# An antibody Fv against an archaeal STAS domain

The binder covers a mostly helical surface of an archaeal STAS domain-containing protein, where hydrophobic side chains lie among acidic ones beside a short loop. All structures and binding effects here are computational predictions, with no experimental measurement behind them.

Target: MYKLEFLGDNNFYLKVIGNFPPTVAETFKDEFLKKTEDLDSFSVIVDLSNADLVRLSSIDIILDLLKENNKKLTKSAYIIIHNPPLSEELKYVIEEAKSPKRKIVKSLKEAKKWIGIKDVIIHREDSE

Starting design: VH: QVQLQQSGPGLVKPSGTLSLTCAVSGASISRGYLWSWVRQSPGRGLEWIGGILNVRLTVYSPSLKSRVTMSVDQPKNQFSLHLTSVTAADTAVYYCARFGDDSAYWGQGTLVTVSS VL: DIQLTQSPSSLSVSVGDRVTITCRASQAIYDYLAWYQQKPGKAPKLLLYAASNLQSGVPSRFSGSGSGTDFTLTISSLQPEDFATYYCQHLDLRRFFGGGTKVEIK

Predicted structure:
Amino acid sequence: MYKLEFLGDNNFYLKVIGNFPPTVAETFKDEFLKKTEDLDSFSVIVDLSNADLVRLSSIDIILDLLKENNKKLTKSAYIIIHNPPLSEELKYVIEEAKSPKRKIVKSLKEAKKWIGIKDVIIHREDSE
Amino acid sequence: QVQLQQSGPGLVKPSGTLSLTCAVSGASISRGYLWSWVRQSPGRGLEWIGGILNVRLTVYSPSLKSRVTMSVDQPKNQFSLHLTSVTAADTAVYYCARFGDDSAYWGQGTLVTVSS
Amino acid sequence: DIQLTQSPSSLSVSVGDRVTITCRASQAIYDYLAWYQQKPGKAPKLLLYAASNLQSGVPSRFSGSGSGTDFTLTISSLQPEDFATYYCQHLDLRRFFGGGTKVEIK
Repeated sequence: MYKLEFLGDNNFYLKVIGNFPPTVAETFKDEFLKKTEDLDSFSVIVDLSNADLVRLSSIDIILDLLKENNKKLTKSAYIIIHNPPLSEELKYVIEEAKSPKRKIVKSLKEAKKWIGIKDVIIHREDSE
Repeated sequence: QVQLQQSGPGLVKPSGTLSLTCAVSGASISRGYLWSWVRQSPGRGLEWIGGILNVRLTVYSPSLKSRVTMSVDQPKNQFSLHLTSVTAADTAVYYCARFGDDSAYWGQGTLVTVSS
Repeated sequence: DIQLTQSPSSLSVSVGDRVTITCRASQAIYDYLAWYQQKPGKAPKLLLYAASNLQSGVPSRFSGSGSGTDFTLTISSLQPEDFATYYCQHLDLRRFFGGGTKVEIK
């Protein structure tokens, strides 16, 4: 499951909950591409604090999305707190993209600092 | 039916390069699978060497990453392993494999001996 | 890196015995674990994926359980064809294996 919130000023917040199966990954890809189709650039906070390991087929869909959107991306931050296997998985993905725009962080505060937003309230960070 | 057929020399000199190729039929090397190499020393366990996802993402075992490279030849629908600076410790049966979320297909295995 | 520790390293058992093999992950991996069977001179065969899902064509005497760090493969009544080495594998981008458990005839 995921939750996507527009934060204003071409900034987005994505929260991933659970294992992010390929059907959910396709739905997210379609929604995100539609919401960003008219934007020249955007930044994203990707909150993985409640995520499980992502399936291979979902990673494949995400890699295609990252490639399609790389020119429009200003910065992205990936929040991973206590999930070393997920952190290593994502590290490989970021290194393959060879992008200085993408950073793994350990808190929402660090994520906001990286993408350059202040005092923005994110309503969907609390997911139950 | 997905089939993985291995080829490559079974004898490599010390300090040389071990090179193997896996030809894939019944599926394209593209989506949703980790196209991997695994080895097994005589009388020992399985050791995952590395894999390729989406022809663009390559992941290696940390213990081997300084000596290993892997590549895909999409026109030939083949993927390859290169392991440099080999020693007797690299003598093993080498398997190519396709790992999915719920599936695994294996090549026939190739014994590679590192001997002068 | 995730380390998978299998126990025991070997078993001596008889046909008809209930066999239990364990795999412990060094960190929580949810249900992202597979079990393989390997006979001498053959490639490994996938038995279970996602800890407990039986692969098509695998006999129902095989079952798996666990989530988090502790996983179990059970053979309810060992058959002659079940003498083999069994491996657990992490279902991640990095497909690390456990050390194996050899099941031998008593």

H: and L: mark the binder's heavy and light chains, each numbered sequentially; unprefixed residues are the target's. Each variant is built on, and compared with, the incumbent, the best design so far.

## Heavy-chain loops along the Leu56–Lys67 helix

What's the predicted binding outcome of H:G32R with H:D101S?

Result: A large reduction. H:Gly32 in CDR-H1 grazes Leu56, Ser57 and Asp60, while H:Asp101 in CDR-H3 lies against Arg55 and hydrogen-bonds to Ser57 and the Leu56 backbone. The variant has no reliable pose. Crowding by arginine or loss of the carboxylate could be responsible.

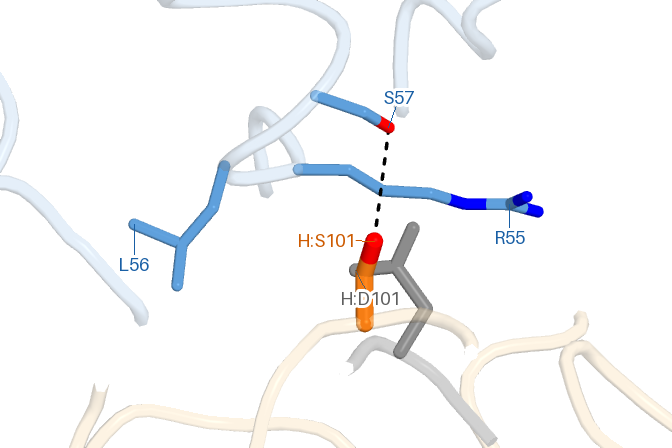
H:D101S beside Arg55, Leu56 and Ser57, with the old side chain gray, the new one orange and target residues blue. Dashes in these pictures mark polar contacts in a single prediction; a bond that most other predictions lack is treated as absent in the text.

Would H:N54K make the modelled binding worse or better?

Result: Worse. H:Asn54 in CDR-H2 hydrogen-bonds to Asp60. Lysine might seem a natural partner for that acid, but no dependable pose emerges, suggesting that the compact amide fits better.

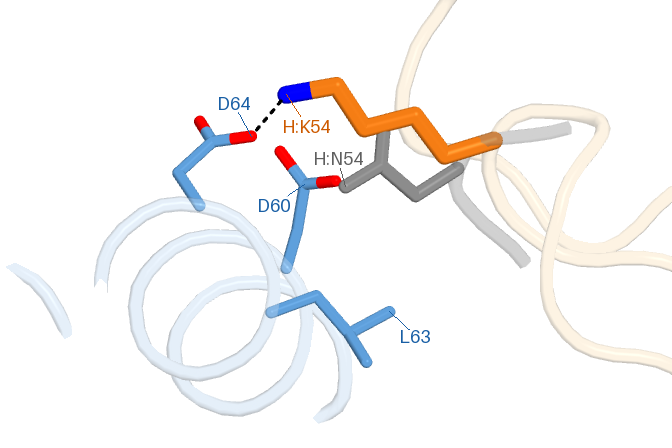
H:N54K with Asp60, Leu63 and Asp64.

With H:L57F, would you expect a stronger or weaker binder?

Result: Neither; comparable to before. The CDR-H2 phenylalanine keeps leucine's contacts with Leu63, Tyr92 and Glu96 and adds Val93. Nearby packing grows, but H:Arg56 loses its salt bridge to Asp64, perhaps cancelling the gain. The incumbent stays.

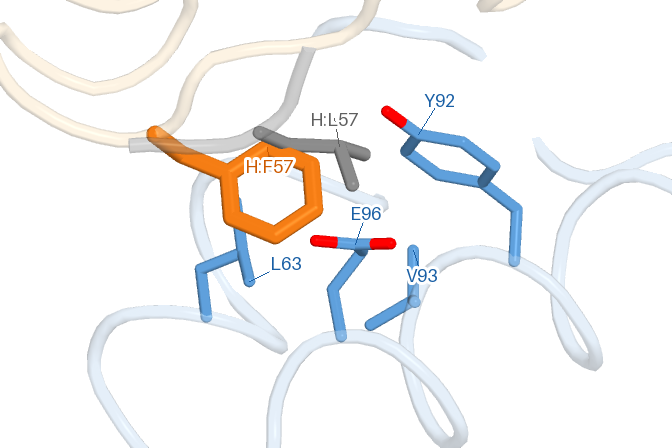
H:L57F among Leu63, Tyr92, Val93 and Glu96.

## Around the Leu53–Ser57 stretch

What does L:H90D do to predicted affinity?

Result: Lowers it sharply. L:His90 in CDR-L3 only brushes Leu53 and Pro85, and the variant cannot be placed with confidence. Such light contact explains little; histidine may support the loop's shape.

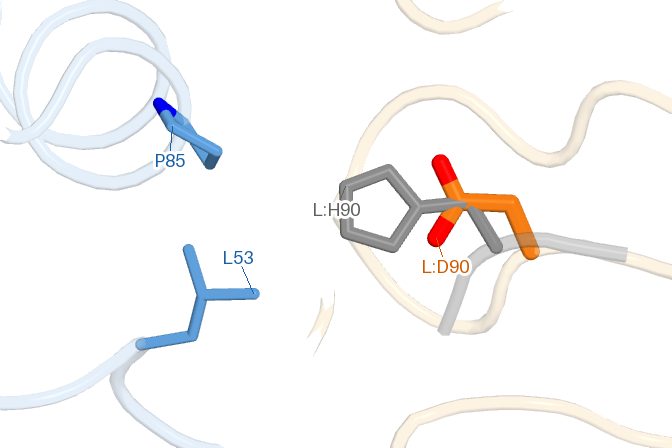
L:H90D near Leu53 and Pro85.

What's the computed outcome of H:G100K with L:R95F?

Result: A large reduction. H:Gly100 in CDR-H3 and L:Arg95 in CDR-L3 both skim Leu56, and the variant finds no convincing pose. Lysine may not fit in glycine's space, though either mutation could be at fault.

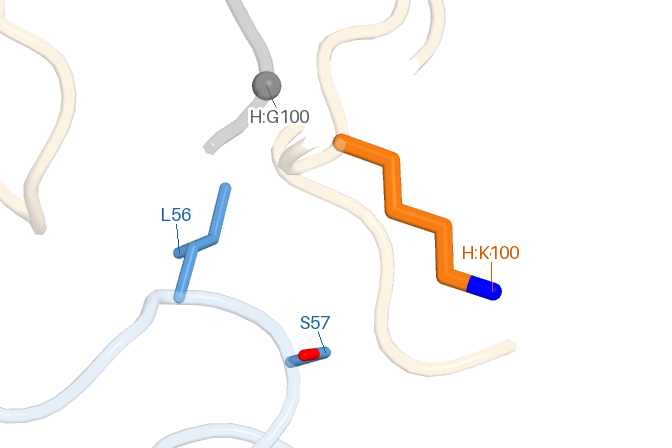
H:G100K near Leu56 and Ser57.

Would H:R31K with L:Y32F make predicted binding worse or better?

Result: Better. In CDR-H1, H:Arg31 hardly reaches Asp60, whereas lysine forms a salt bridge with Asp64. In CDR-L1, phenylalanine gives up tyrosine's hydrogen bond to the Leu53 backbone but rests against Leu53, Val54 and Arg55. H:Leu34 and H:Leu53 also gain hydrophobic contacts. Neither mutation can be credited alone, and both enter the incumbent.

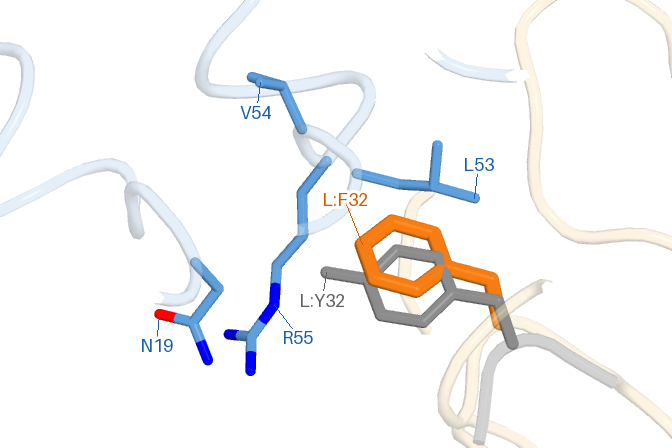
L:Y32F with Asn19, Leu53, Val54 and Arg55.

Would you expect H:D101T to give a stronger or weaker binder?

Result: Much weaker. The aspartate hydrogen-bonds to Ser57 and to the backbone of Leu56 and Ser57; with threonine, no trustworthy pose remains. A carboxylate suits the exposed backbone NH groups at a helix's start, and a hydroxyl is probably a poor substitute, as may also be true of the earlier serine.

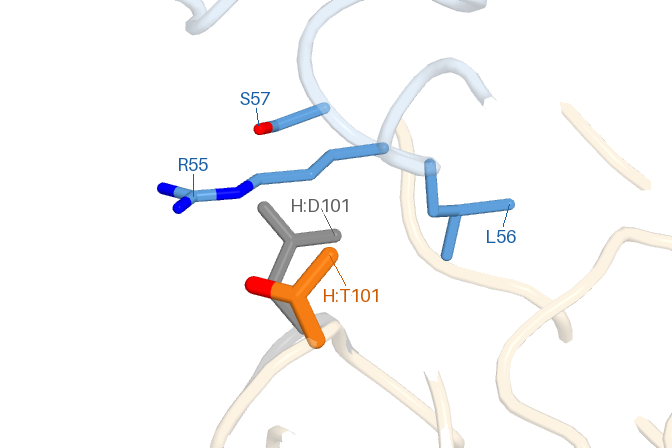
H:D101T laid onto the earlier design's pose, beside Arg55, Leu56 and Ser57.

What does L:I29Q do to modelled affinity?

Result: Lowers it greatly. L:Ile29 in CDR-L1 rests on Leu53, which glutamine scarcely reaches. Polar contacts form with Asp52 and Arg55, but L:Gln27 leaves Pro84 and L:Leu93 leaves Ile59. The hydrophobic packing apparently matters more.

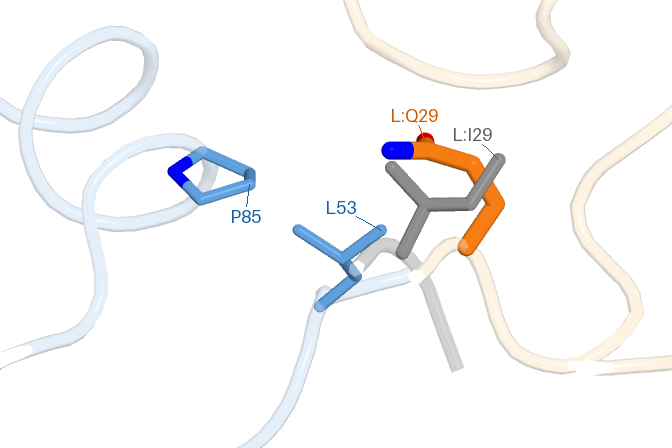
L:I29Q near Leu53 and Pro85.

## Across CDR-H2 and CDR-L3

What's the predicted binding outcome of H:V55F?

Result: An improvement. Neither side chain at this CDR-H2 position touches the target consistently. However, H:Lys31 settles against Asp64, H:Leu53 meets Asp60, and H:Asn54 gains a hydrogen bond to the Asp60 backbone. The effect is presumably indirect, through loop positioning. This variant becomes the incumbent.

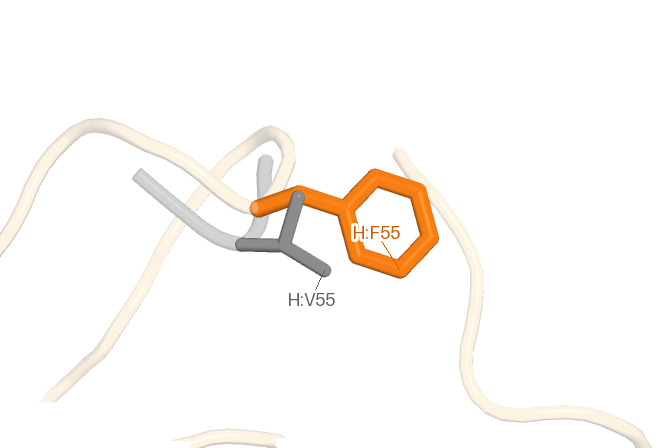
H:V55F, with no target residue close enough to draw.

Would L:L91E make computed binding worse or better?

Result: Neither. Leucine in this CDR-L3 position has no lasting target contact, while glutamate forms a salt bridge with Arg55, as L:Asp31 now does too. The cost of stripping water from the charges may offset their attraction. The mutation is not kept.

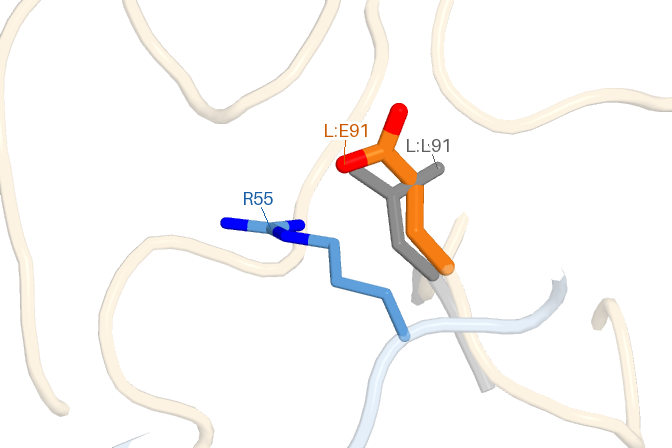
L:L91E beside Arg55.

With H:V59W, would you expect a stronger or weaker binder?

Result: Much weaker. H:Val59 in CDR-H2 sits against Tyr92, and the tryptophan variant has no credible pose. The large ring probably lacks room.

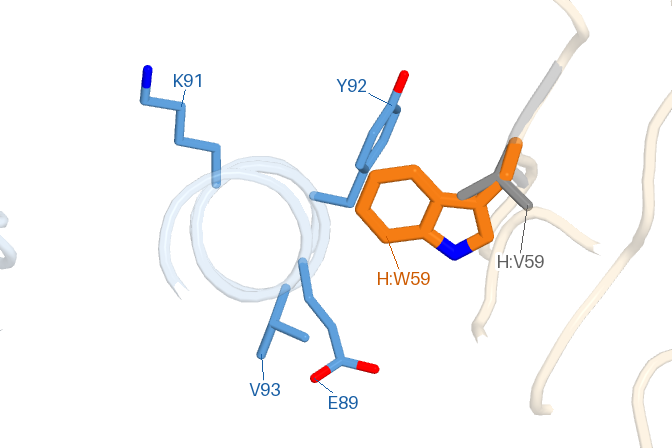
H:V59W laid onto the earlier design's pose, near Glu89, Lys91, Tyr92 and Val93.

What does L:D92F do to predicted affinity?

Result: Raises it. L:Asp92 in CDR-L3 holds a negative charge near Glu89. Phenylalanine removes that pairing and nestles among Leu53, Val54, Ile59, Pro85, Leu86 and Glu89, plausibly filling a largely hydrophobic pocket. Elsewhere, H:Lys65 gains a salt bridge to Glu96 and L:Arg94 a backbone hydrogen bond to Glu89, although L:Asp1 now approaches that acid. The mutation joins the incumbent.

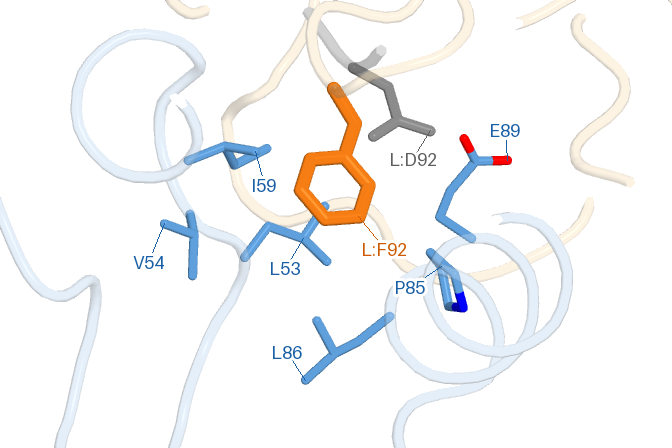
L:D92F among Leu53, Val54, Ile59, Pro85, Leu86 and Glu89.

## Around Asp60 and Leu63

What's the modelled binding outcome of H:G32V?

Result: A large reduction. The backbone of H:Gly32 hydrogen-bonds to Asp60, whereas valine merely leans on it. H:Lys31 loses Asp64 and H:Leu34 loses Leu56, and new salt bridges from H:Arg56 do not compensate. As the earlier arginine hinted, there seems to be little room for a side chain.

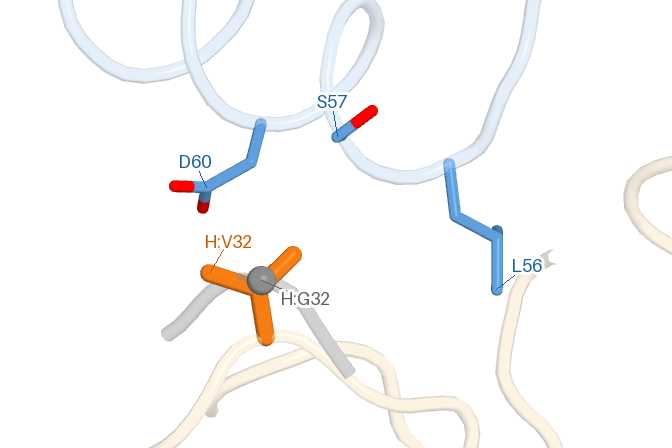
H:G32V beside Leu56, Ser57 and Asp60.

Would H:L53F with L:R94V make predicted binding worse or better?

Result: Far worse. In CDR-H2, phenylalanine keeps leucine's contacts with Leu56, Ile59, Asp60 and Leu63. In CDR-L3, valine retains Tyr92 but loses arginine's salt bridge and backbone hydrogen bond to Glu89. CDR-H1 contacts also slip, including the bond from H:Gly32 to Asp60. Both lost charge pairing and added bulk could contribute.

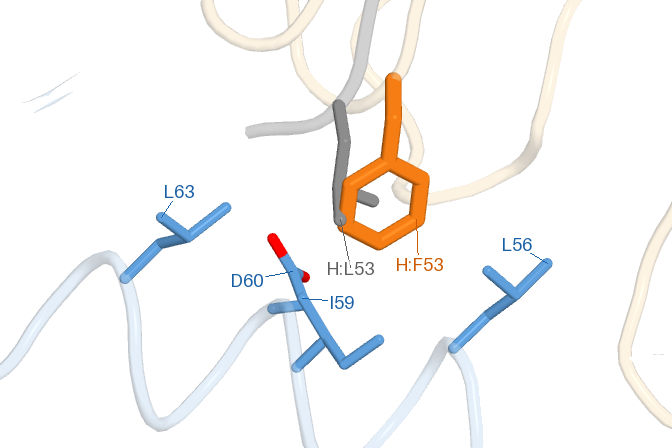
H:L53F against Leu56, Ile59, Asp60 and Leu63.

Would you expect H:N54S with H:L57Y to give a stronger or weaker binder?

Result: Much weaker. H:Asn54 by now hydrogen-bonds to Asp60, its backbone and Asp64, and touches Leu63; serine keeps only a bond to Asp60. Tyrosine holds Leu63 but loses leucine's contact with Val93, and the H:Lys65 salt bridge to Glu96 disappears. Phenylalanine was tolerated at H:57 earlier, which casts suspicion on serine without clearing tyrosine.

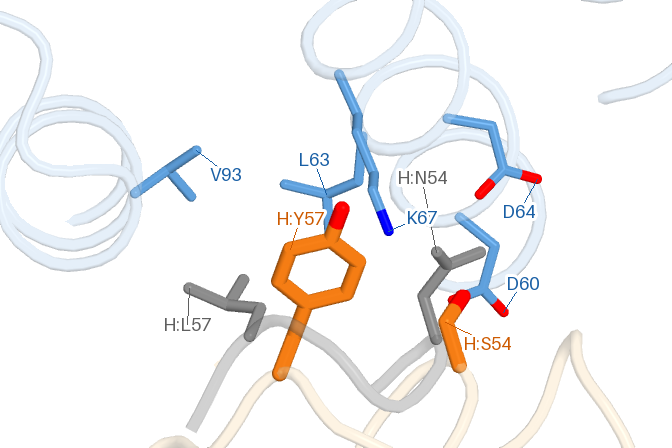
H:N54S and H:L57Y with Asp60, Leu63, Asp64, Lys67 and Val93.

## What this target wants

The best design carries H:R31K, H:V55F, L:Y32F and L:D92F. It is predicted to bind far better than the start, with a confidently modelled interface.

Final design: VH: QVQLQQSGPGLVKPSGTLSLTCAVSGASISKGYLWSWVRQSPGRGLEWIGGILNFRLTVYSPSLKSRVTMSVDQPKNQFSLHLTSVTAADTAVYYCARFGDDSAYWGQGTLVTVSS VL: DIQLTQSPSSLSVSVGDRVTITCRASQAIYDFLAWYQQKPGKAPKLLLYAASNLQSGVPSRFSGSGSGTDFTLTISSLQPEDFATYYCQHLFLRRFFGGGTKVEIK

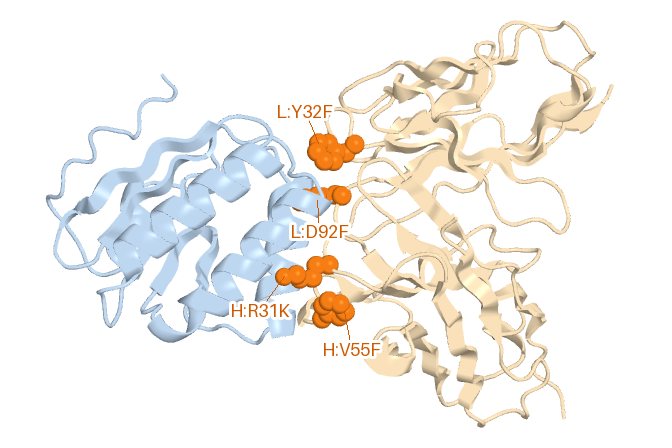
The final complex, with the target pale blue, the binder pale orange and side chains that differ from the start as orange spheres.

The predictions favor hydrophobic side chains around Leu53 and Pro85: phenylalanine at L:92 and isoleucine at L:29, alongside the L:Phe32 that arrived with H:Lys31. Leucines at H:53 and H:57 cover the neighboring helical surface, and phenylalanine at H:55 seems to help indirectly.

They also favor closely fitted polar groups: H:Asp101 at the start of the Leu56 helix, and H:Asn54 and the H:Gly32 backbone at Asp60. H:Lys31, L:Arg94 and H:Lys65 supply positive partners for Asp64, Glu89 and Glu96.

The models argue against an acid at L:90 or L:92, added bulk at H:32 or H:59, and lysine at H:54. Extra salt bridges to Arg55 bring no evident predicted gain.